The target is a DUF6318 domain-containing protein from Micrococcaceae, possibly just one domain of it: MSCLSSATFSSVRPWTAVMALTMAVLLSGCQGGPAPSTQPSESSSTTASPATSAPVPTASATPSAPAVYKPADAKGKAENVPVPVMPELAKENSKAGLEAFIGYYYATLSYAYETGTTEKLLPLSSPTCALCTSLRKGIEASWKDGKWIAGATIRSATVEATFDPSASTQVAAIQVIQEPIEIRDRDGSLYQDPTGATNSASRAAMTFDDQRWLLVDLGLIR

The starting binder is a 123-residue nanobody: QVQLQESGGGLVQAGGSLRLSCAASGRTSDIYAVGWFRQAPGKEREFVTAIIWDRGSTNYADSVKGRFTISRDNAKNTAYLQMNSLKPEDTAVYYCAGSQGPIIGVQEEFAYWGQGTQVTVSS

Computed backbone of the complex, before any changes:
């Protein structure tokens, strides 16, 4: 029973190795996209900062206050939660497309925890995925009778997929990080003791058809 | 596929004790938590207690706090429910259940269920 034979199968070992490699690759330059991205820029506007433009008619702009994201807490449900959008890359039958789909699945799952809205989550998995179904139903039950969820943010921190183009089913190992889960009753009190934060490994199995990935199995790796 | 098998139910007088066992087999690595639910005649199934498998942290329904204790033995893939100071109101079929997800007070999160064991508490 040396650590050599047991440790080689530990989900922790392959996970850390893949994490280091993928991190370096992503950092060095895959980000050639439309990265000019955001509106940089603002130094230029600061040269106009002596902002004598103070006399803007505030009356016309005031009535449409911008929507501001507010996370849930003991005082109420989350407000103005950004809706996850499936990236175009997640529609490709490729390793990168598979990884983008997993990111989208967990973003959509996080959105479902935060809003109780499972509509976008439901079509991402097959009924054969028992965990996918249980997660969705648990969220729906947790939002009944005026209850809401606070915290619970979940993400796929790293994804290790082999991607075999000749296989009909693809598999991946996922490092899943989730913040504590609080279920709040209508009056803001805790419905149950909070679930603690987790950092765990999961395995996923997926199929690709008609430009769409579908989760067919999801489970813990111990 | 996870299989759960309860044992230890029976008839006991009020004030007495029983210990239930839940043996898990199959893909037990899929289990996040093991819980106990109960269903009295004519009532809906209700949460009793759960234990998070890896961490050992527990949760109890208010009606059983201080009287019931959940524990587990990871080496045997078995959870235990020690029930003390039993009352006639504790009479029910007790179900062991296994969750794959983290919301352990909600039966919809539990994907795996045993067949149940009868507990009867006489006055």
């Amino acid at each position: 029973m040396s650590c050599l034979s047991s440790a080689t199968f530990s989900s922790v070992r392959p996970w850390t190795a893949v994490m280091a490699l993928t991190m370096a690759v992503l950092l060095s330059g895959c980000q050639g996209g439309p990265a000019p991205s955001t509106q940089p820029s603002e130094s230029s506007s600061t040269t106009a900062s002596p902002a004598t433009s103070a006399p803007v008619p505030t009356a016309s702009a005031t009535p449409s206050a911008p929507a501001v994201y507010k996370p849930a807490d003991a005082k109420g449900k989350a407000e103005n939660v950004p809706v996850p959008v499936m990236p175009e890359l997640a529609k490709e039958n490729s390793k990168a497309g598979l990884e983008a789909f997993i990111g989208y699945y967990y973003a959509t799952l996080s959105y479902a925890y935060e809003t109780g809205t499972t509509e976008k989550l439901l079509p991402l998995s097959s009924p054969t995925c028992a965990l996918c179904t249980s997660l969705r139903k648990g969220i729906e039950a947790s939002w009944k009778d005026g209850k809401w969820i606070a915290g619970a943010t979940i993400r796929s921190a790293t994804v290790e997929a082999t991607f075999d183009p000749s296989a009909s089913t693809q598999v991946a190992a996922i490092q899943v990080i989730q913040e504590p889960i609080e279920i709040r009753d209508r009056d803001g009190s805790l419905y149950q003791d909070p679930t603690g934060a987790t950092n765990s490994a999961s395995r996923a199995a997926m199929t690709f058809d008609d430009q769409r990935w579908l989760l067919v199995d999801l489970g813990l790796i111990r | 596929q996870v299989q759960l098998q309860e044992s230890g139910g029976g008839l006991v007088q009020a004030g007495g004790s029983l210990r239930l066992s839940c043996a898990a087999s199959g893909r037990t690595s899929d289990i996040y938590a093991v819980g106990w639910f109960r269903q009295a005649p004519g009532k809906e199934r209700e949460f009793v207690t759960a234990i998070i498998w890896d961490r050992g942290s527990t949760n109890y329904a208010d009606s059983v706090k201080g009287r019931f204790t959940i524990s587990r033995d990871n080496a045997k893939n078995t959870a235990y429910l020690q029930m003390n100071s039993l009352k006639p109101e504790d009479t029910a079929v007790y179900y062991c259940a296994g969750s794959q997800g983290p919301i352990i007070g909600v039966q919809e999160e539990f994907a795996y269920w045993g067949q149940g064991t009868q507990v009867t508490v006489s006055s």

The site spans a helical stretch of the target from Ala130 to Ser142, strands carrying Ile181, Ile183 and Leu220, and loop residues such as Gln192 and Arg222. The nanobody's CDR3 lies against the helical stretch and Ile181, while CDR1 and CDR2 meet Arg222.

All structures and outcomes here come from computation, and no affinity has been measured. Each mutant is built on, and compared with, the best design so far, called the reference. Numbering runs sequentially along each chain, with no antibody scheme.

What does D30Y do in CDR1? It comes out behind in the prediction. The binder's Asp30 only grazes the target's Gly219, Leu220 and Arg222, and tyrosine finds no steady partner. The nanobody shifts, gaining contacts with target Asp193 and Asn199 but losing CDR3's hold on Ile181 and Gln192, apparently a poor exchange.

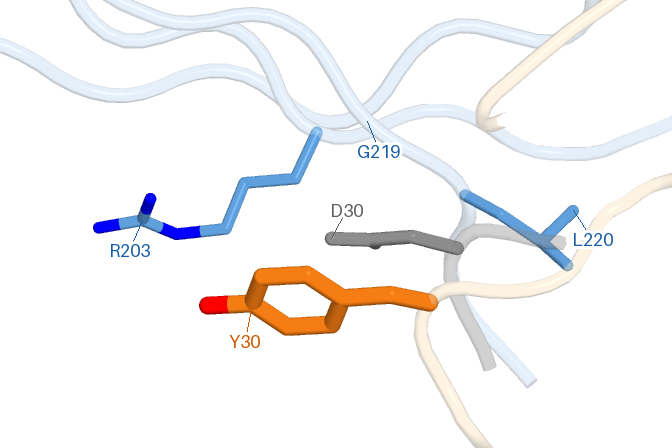
D30Y near Arg203, Gly219 and Leu220, with the old side chain gray, the new one orange and target residues blue. These views use one predicted model apiece and draw its polar contacts as dashes; the text counts only contacts that most of the models share.

How about I103S in CDR3? This mutant falls far behind, with no reliable predicted pose. The binder's Ile103 rests against the target's Ile181, and small, polar serine probably cannot replace that hydrophobic contact.

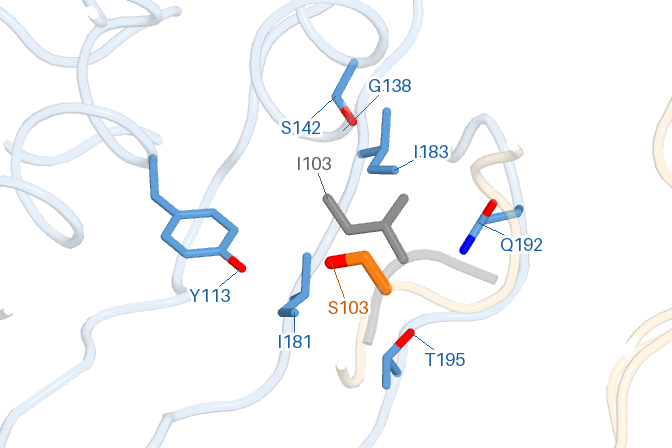
I103S with target Tyr113, Ile181 and Ile183.

What happens when V106I and F110Y arrive together? The pair is expected to make a stronger binder and becomes the reference. Where the binder's Val106 touched target Ala141, the longer isoleucine reaches Ile183. Phe110 had no steady contact, and Tyr110 merely brushes target Ser134. The pose moves, and binder Gly105 loses its backbone hydrogen bond to Gln192. Better hydrophobic packing is a plausible explanation, but neither substitution can be credited alone.

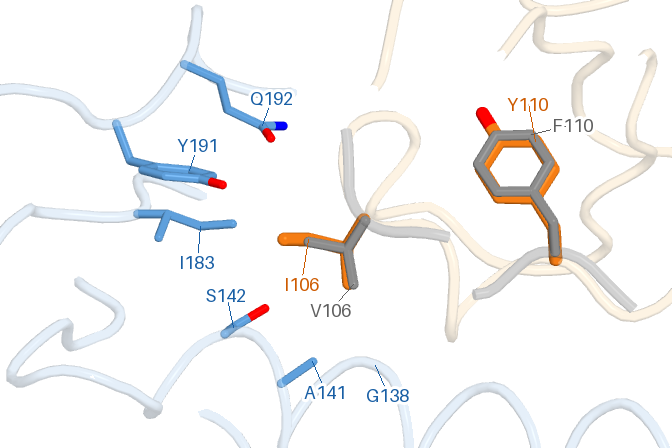
V106I and F110Y, with target Ala141, Ile183 and Tyr191.

And I103L? It comes out ahead in the prediction and is carried forward. In the reference, Ile103 contacts the target's Tyr113 and Ile181. Leucine keeps these and adds Gly138, Ile139 and Ile183, while a shift in pose restores Gly105's bond to Gln192. Leucine is the same size but branches farther from the backbone, which seems to suit this pocket between helix and strand.

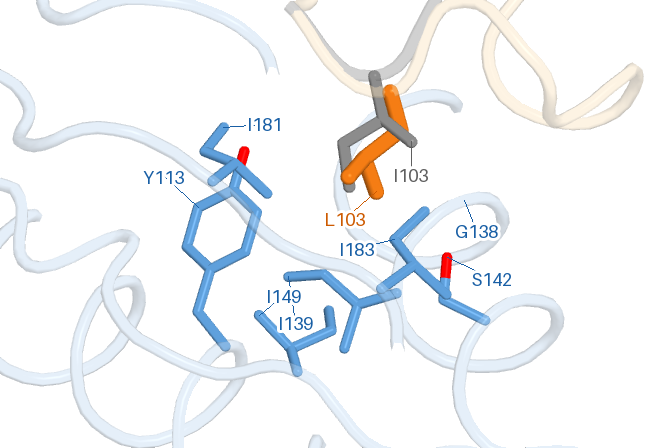
I103L among target Tyr113, Gly138, Ile139, Ile181 and Ile183.

What does Q100L bring to CDR3? Predicted binding improves, and this mutant becomes the reference. The binder's Gln100 lay against target Leu131, and leucine covers Ala130 as well. A nonpolar side chain likely matches this patch better than an amide does, even though binder Ser29 stops packing against Arg222.

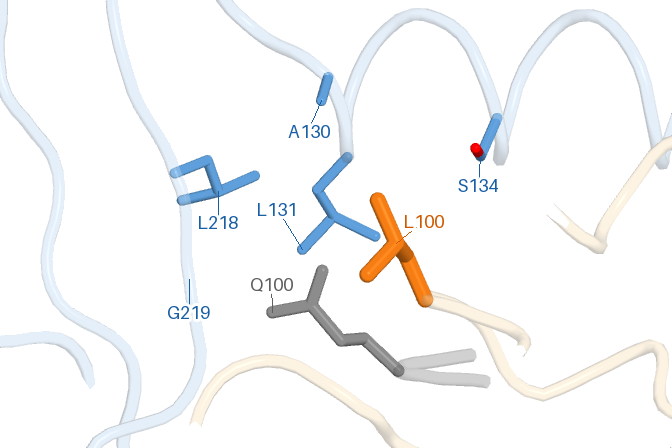
Q100L beside target Ala130 and Leu131.

Does R27H in CDR1 change anything? The prediction is about level, so the reference stays. The binder's Arg27 sits near the target's Arg203, a pairing of like charges, whereas histidine makes no lasting contact. Any repulsion relieved appears too small to matter.

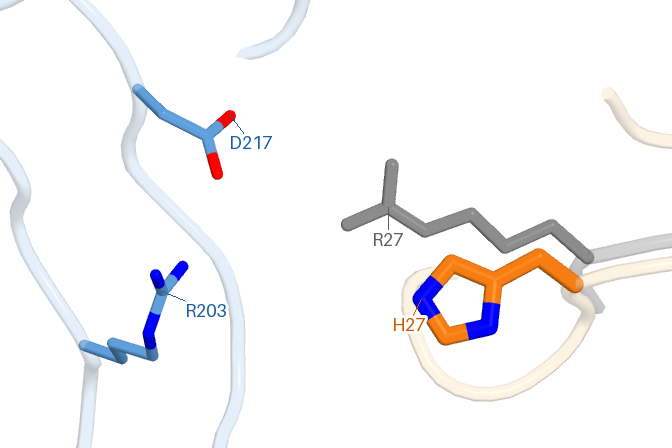
R27H near target Arg203 and Asp217.

How do D54Q and E108W fare together? This mutant is expected to be a weaker binder. Asp54 in CDR2 forms a salt bridge with the target's Arg222, which neutral glutamine hardly reaches. In CDR3, Trp108 lies against target Lys137 and Ala141 just as Glu108 did, but without a negative charge beside the lysine. The broken salt bridge is a likely cost, though either substitution could be responsible.

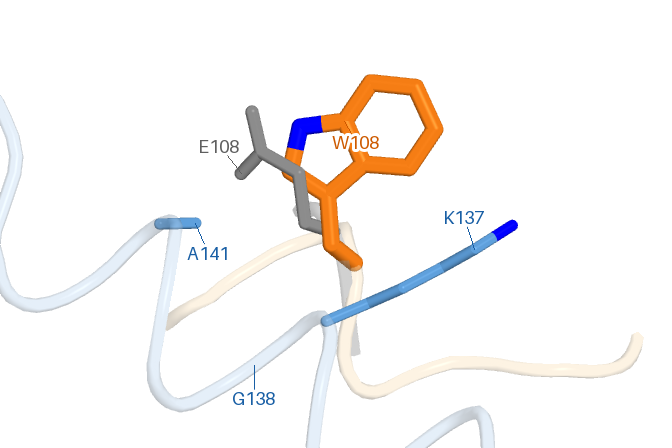
E108W beside target Lys137, Gly138 and Ala141.

What about I31V with E108I? The prediction drops sharply and offers no trustworthy pose. In the reference, the binder's Ile31 hydrogen-bonds to target Arg222 through its backbone, and Glu108 lies against Lys137 and Ala141. Isoleucine may be a poor neighbor for the lysine, but this pair alone cannot assign the blame.

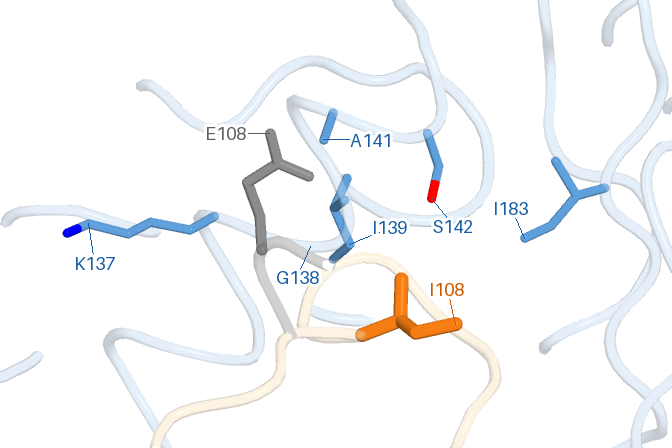
E108I, laid onto the earlier design's pose, near target Lys137 and Ala141.

Where does L100R land? It comes out behind in the prediction. Arginine touches the same target residues as the binder's Leu100, Ala130 and Leu131, but the pose shifts. As with glutamine, a polar end probably suits this nonpolar patch less well than leucine does.

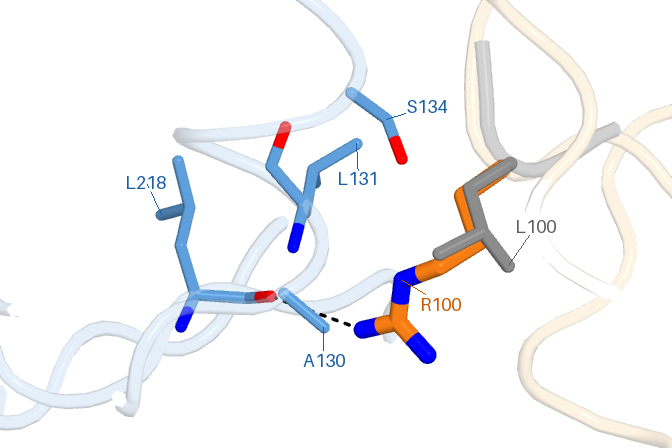
L100R beside target Ala130 and Leu131.

What is the effect of Y32L in CDR1? Predicted binding is essentially unchanged, and the reference stands. The binder's Tyr32 skims target Thr198, Leu220 and Arg222. Leucine settles against Leu220, and binder Glu109 picks up Gly138, yet these added contacts bring no clear benefit.

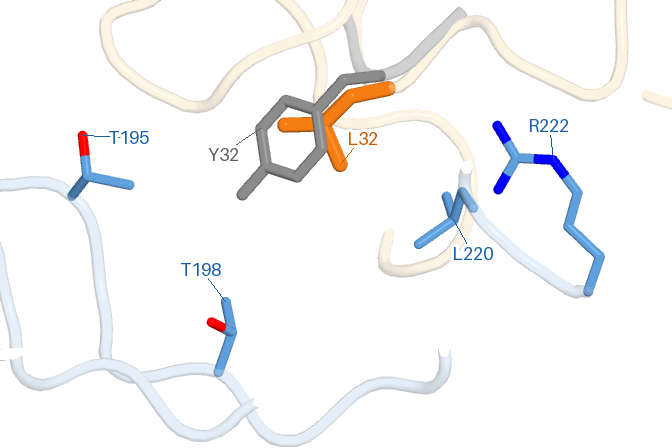
Y32L near target Thr198, Leu220 and Arg222.

How does CDR3 respond to P102F? The mutant is expected to be a much weaker binder. Its Pro102 sat snugly on target Ile181, whereas phenylalanine only glances off that residue and neighbors such as Tyr113 and Gln178. Binder Glu109 gains a contact with Gly138, but Gly105 loses its bond to Gln192. Proline's compact ring may both fit the surface and hold the loop in shape.

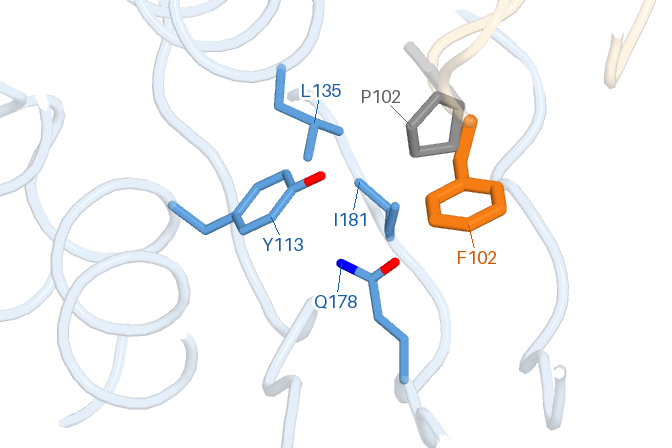
P102F with target Tyr113, Leu135, Gln178 and Ile181.

What comes of combining Y32H and G101V? They finish far behind in the prediction. The binder's His32 remains peripheral, like the tyrosine. Gly101 had only light contact with target Leu131 and Leu135, and valine presses on both and on Ser134. New backbone hydrogen bonds reach Thr195 and Ser134, but binder Leu103 loses Ile183. Valine may be wedging the loop out of its seat, although histidine's share is not isolated.

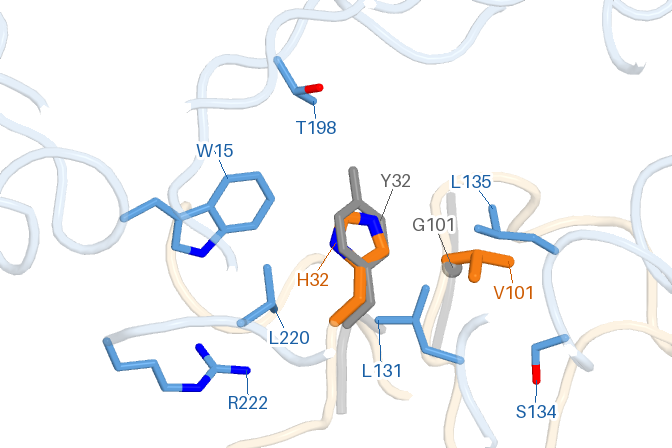
G101V and Y32H, with target Leu131, Ser134, Leu135, Leu220 and Arg222.

And G105R together with I106V? The prediction is a rough tie, so neither is kept. The binder's Arg105 preserves the backbone bond to target Gln192 and adds packing against Tyr191 and Gln192. Shortening Ile106 to valine retains Gly138 but gives up Ile183 and Tyr191. The gain and loss may cancel.

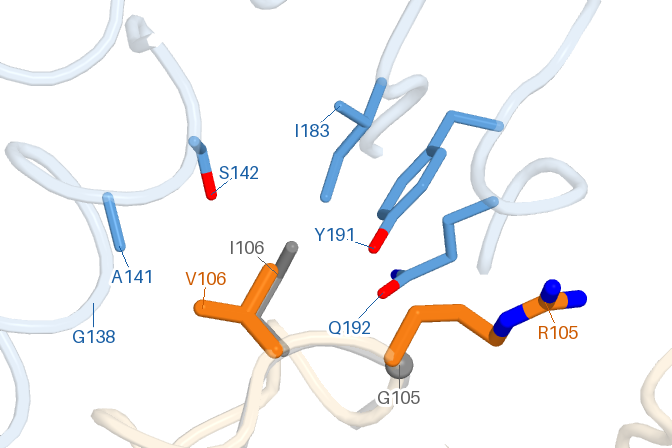
I106V and G105R near target Gly138, Ile183, Tyr191 and Gln192.

What does L103Y do? Predicted binding becomes far weaker. Tyrosine hydrogen-bonds to the target's Tyr113 and contacts Leu135 and Ile181, but abandons leucine's contacts with Gly138, Ile139 and Ile183. Binder Glu109 gains hydrogen bonds to Ser134 without making up the difference. The pocket seems to need an aliphatic shape that neither serine nor a large aromatic ring supplies.

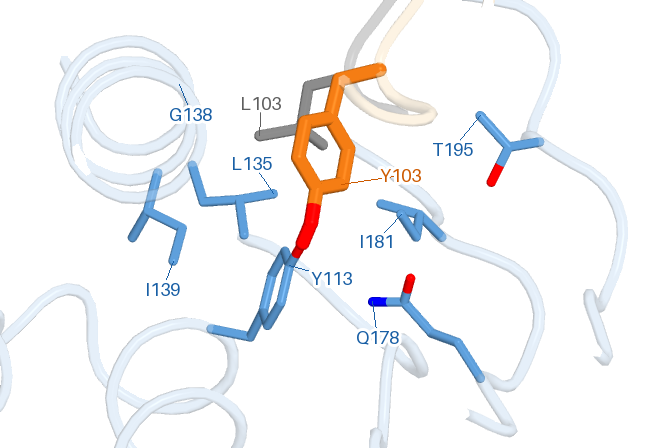
L103Y with target Tyr113, Leu135, Ile139 and Ile181.

How does I31V behave on its own? It runs about even with the reference in the prediction and is not retained. The binder's bond to target Arg222 uses the backbone, so valine makes it too. This points to E108I, alone or in combination, as the cause of the earlier pair's collapse.

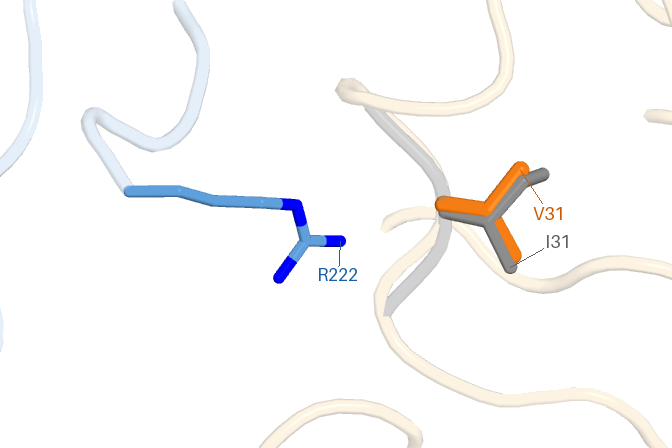
I31V beside target Arg222.

What about G105V? The expected binding is much the same, and the reference holds. Valine packs against the target's Tyr191 and Gln192, but glycine's backbone bond to Gln192 disappears and binder Ile106 loses Tyr191. One set of contacts appears to replace another.

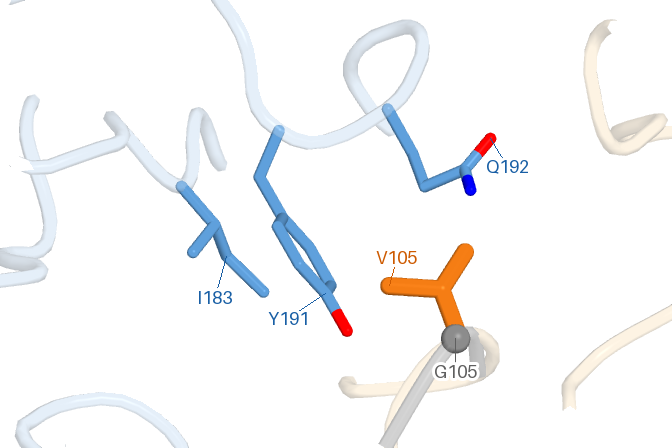
G105V near target Ile183, Tyr191 and Gln192.

The best design overall carries Q100L, I103L, V106I and F110Y. It comes out far ahead of the start, with a confidently predicted interface: QVQLQESGGGLVQAGGSLRLSCAASGRTSDIYAVGWFRQAPGKEREFVTAIIWDRGSTNYADSVKGRFTISRDNAKNTAYLQMNSLKPEDTAVYYCAGSLGPLIGIQEEYAYWGQGTQVTVSS

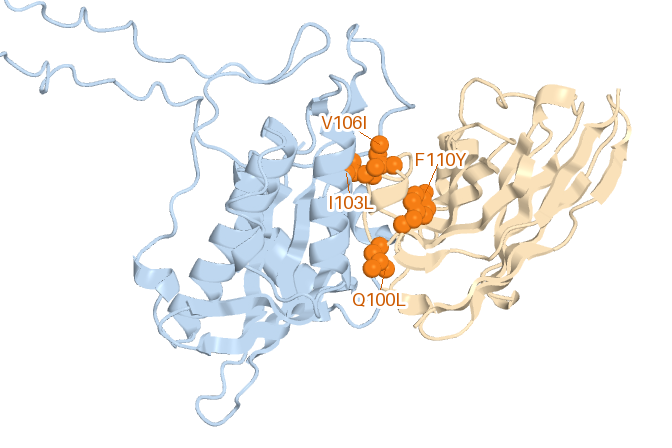
The final complex, target pale blue and binder pale orange, with side chains that differ from the start as orange spheres.

For this target, the predictions favor a closely fitted, hydrophobic CDR3. The binder's Leu103 fills the pocket formed by target Tyr113, Gly138, Ile139, Ile181 and Ile183. Around it, Leu100 covers Ala130 and Leu131, Pro102 rests on Ile181, and Ile106 reaches Ile183 and Tyr191, though its individual contribution is unresolved.

At the rim, the predictions favor keeping the binder's acidic residues: Glu108 beside target Lys137, Asp30 near Arg203 and, less certainly, Asp54 against Arg222. Binder positions 27, 31, 32 and 105 tolerate some change without gaining from it. The substitutions to avoid are serine or tyrosine at 103, phenylalanine at 102, arginine at 100, tyrosine at 30, and probably valine at 101 and isoleucine at 108. Extra contacts elsewhere do not appear to compensate for unseating CDR3.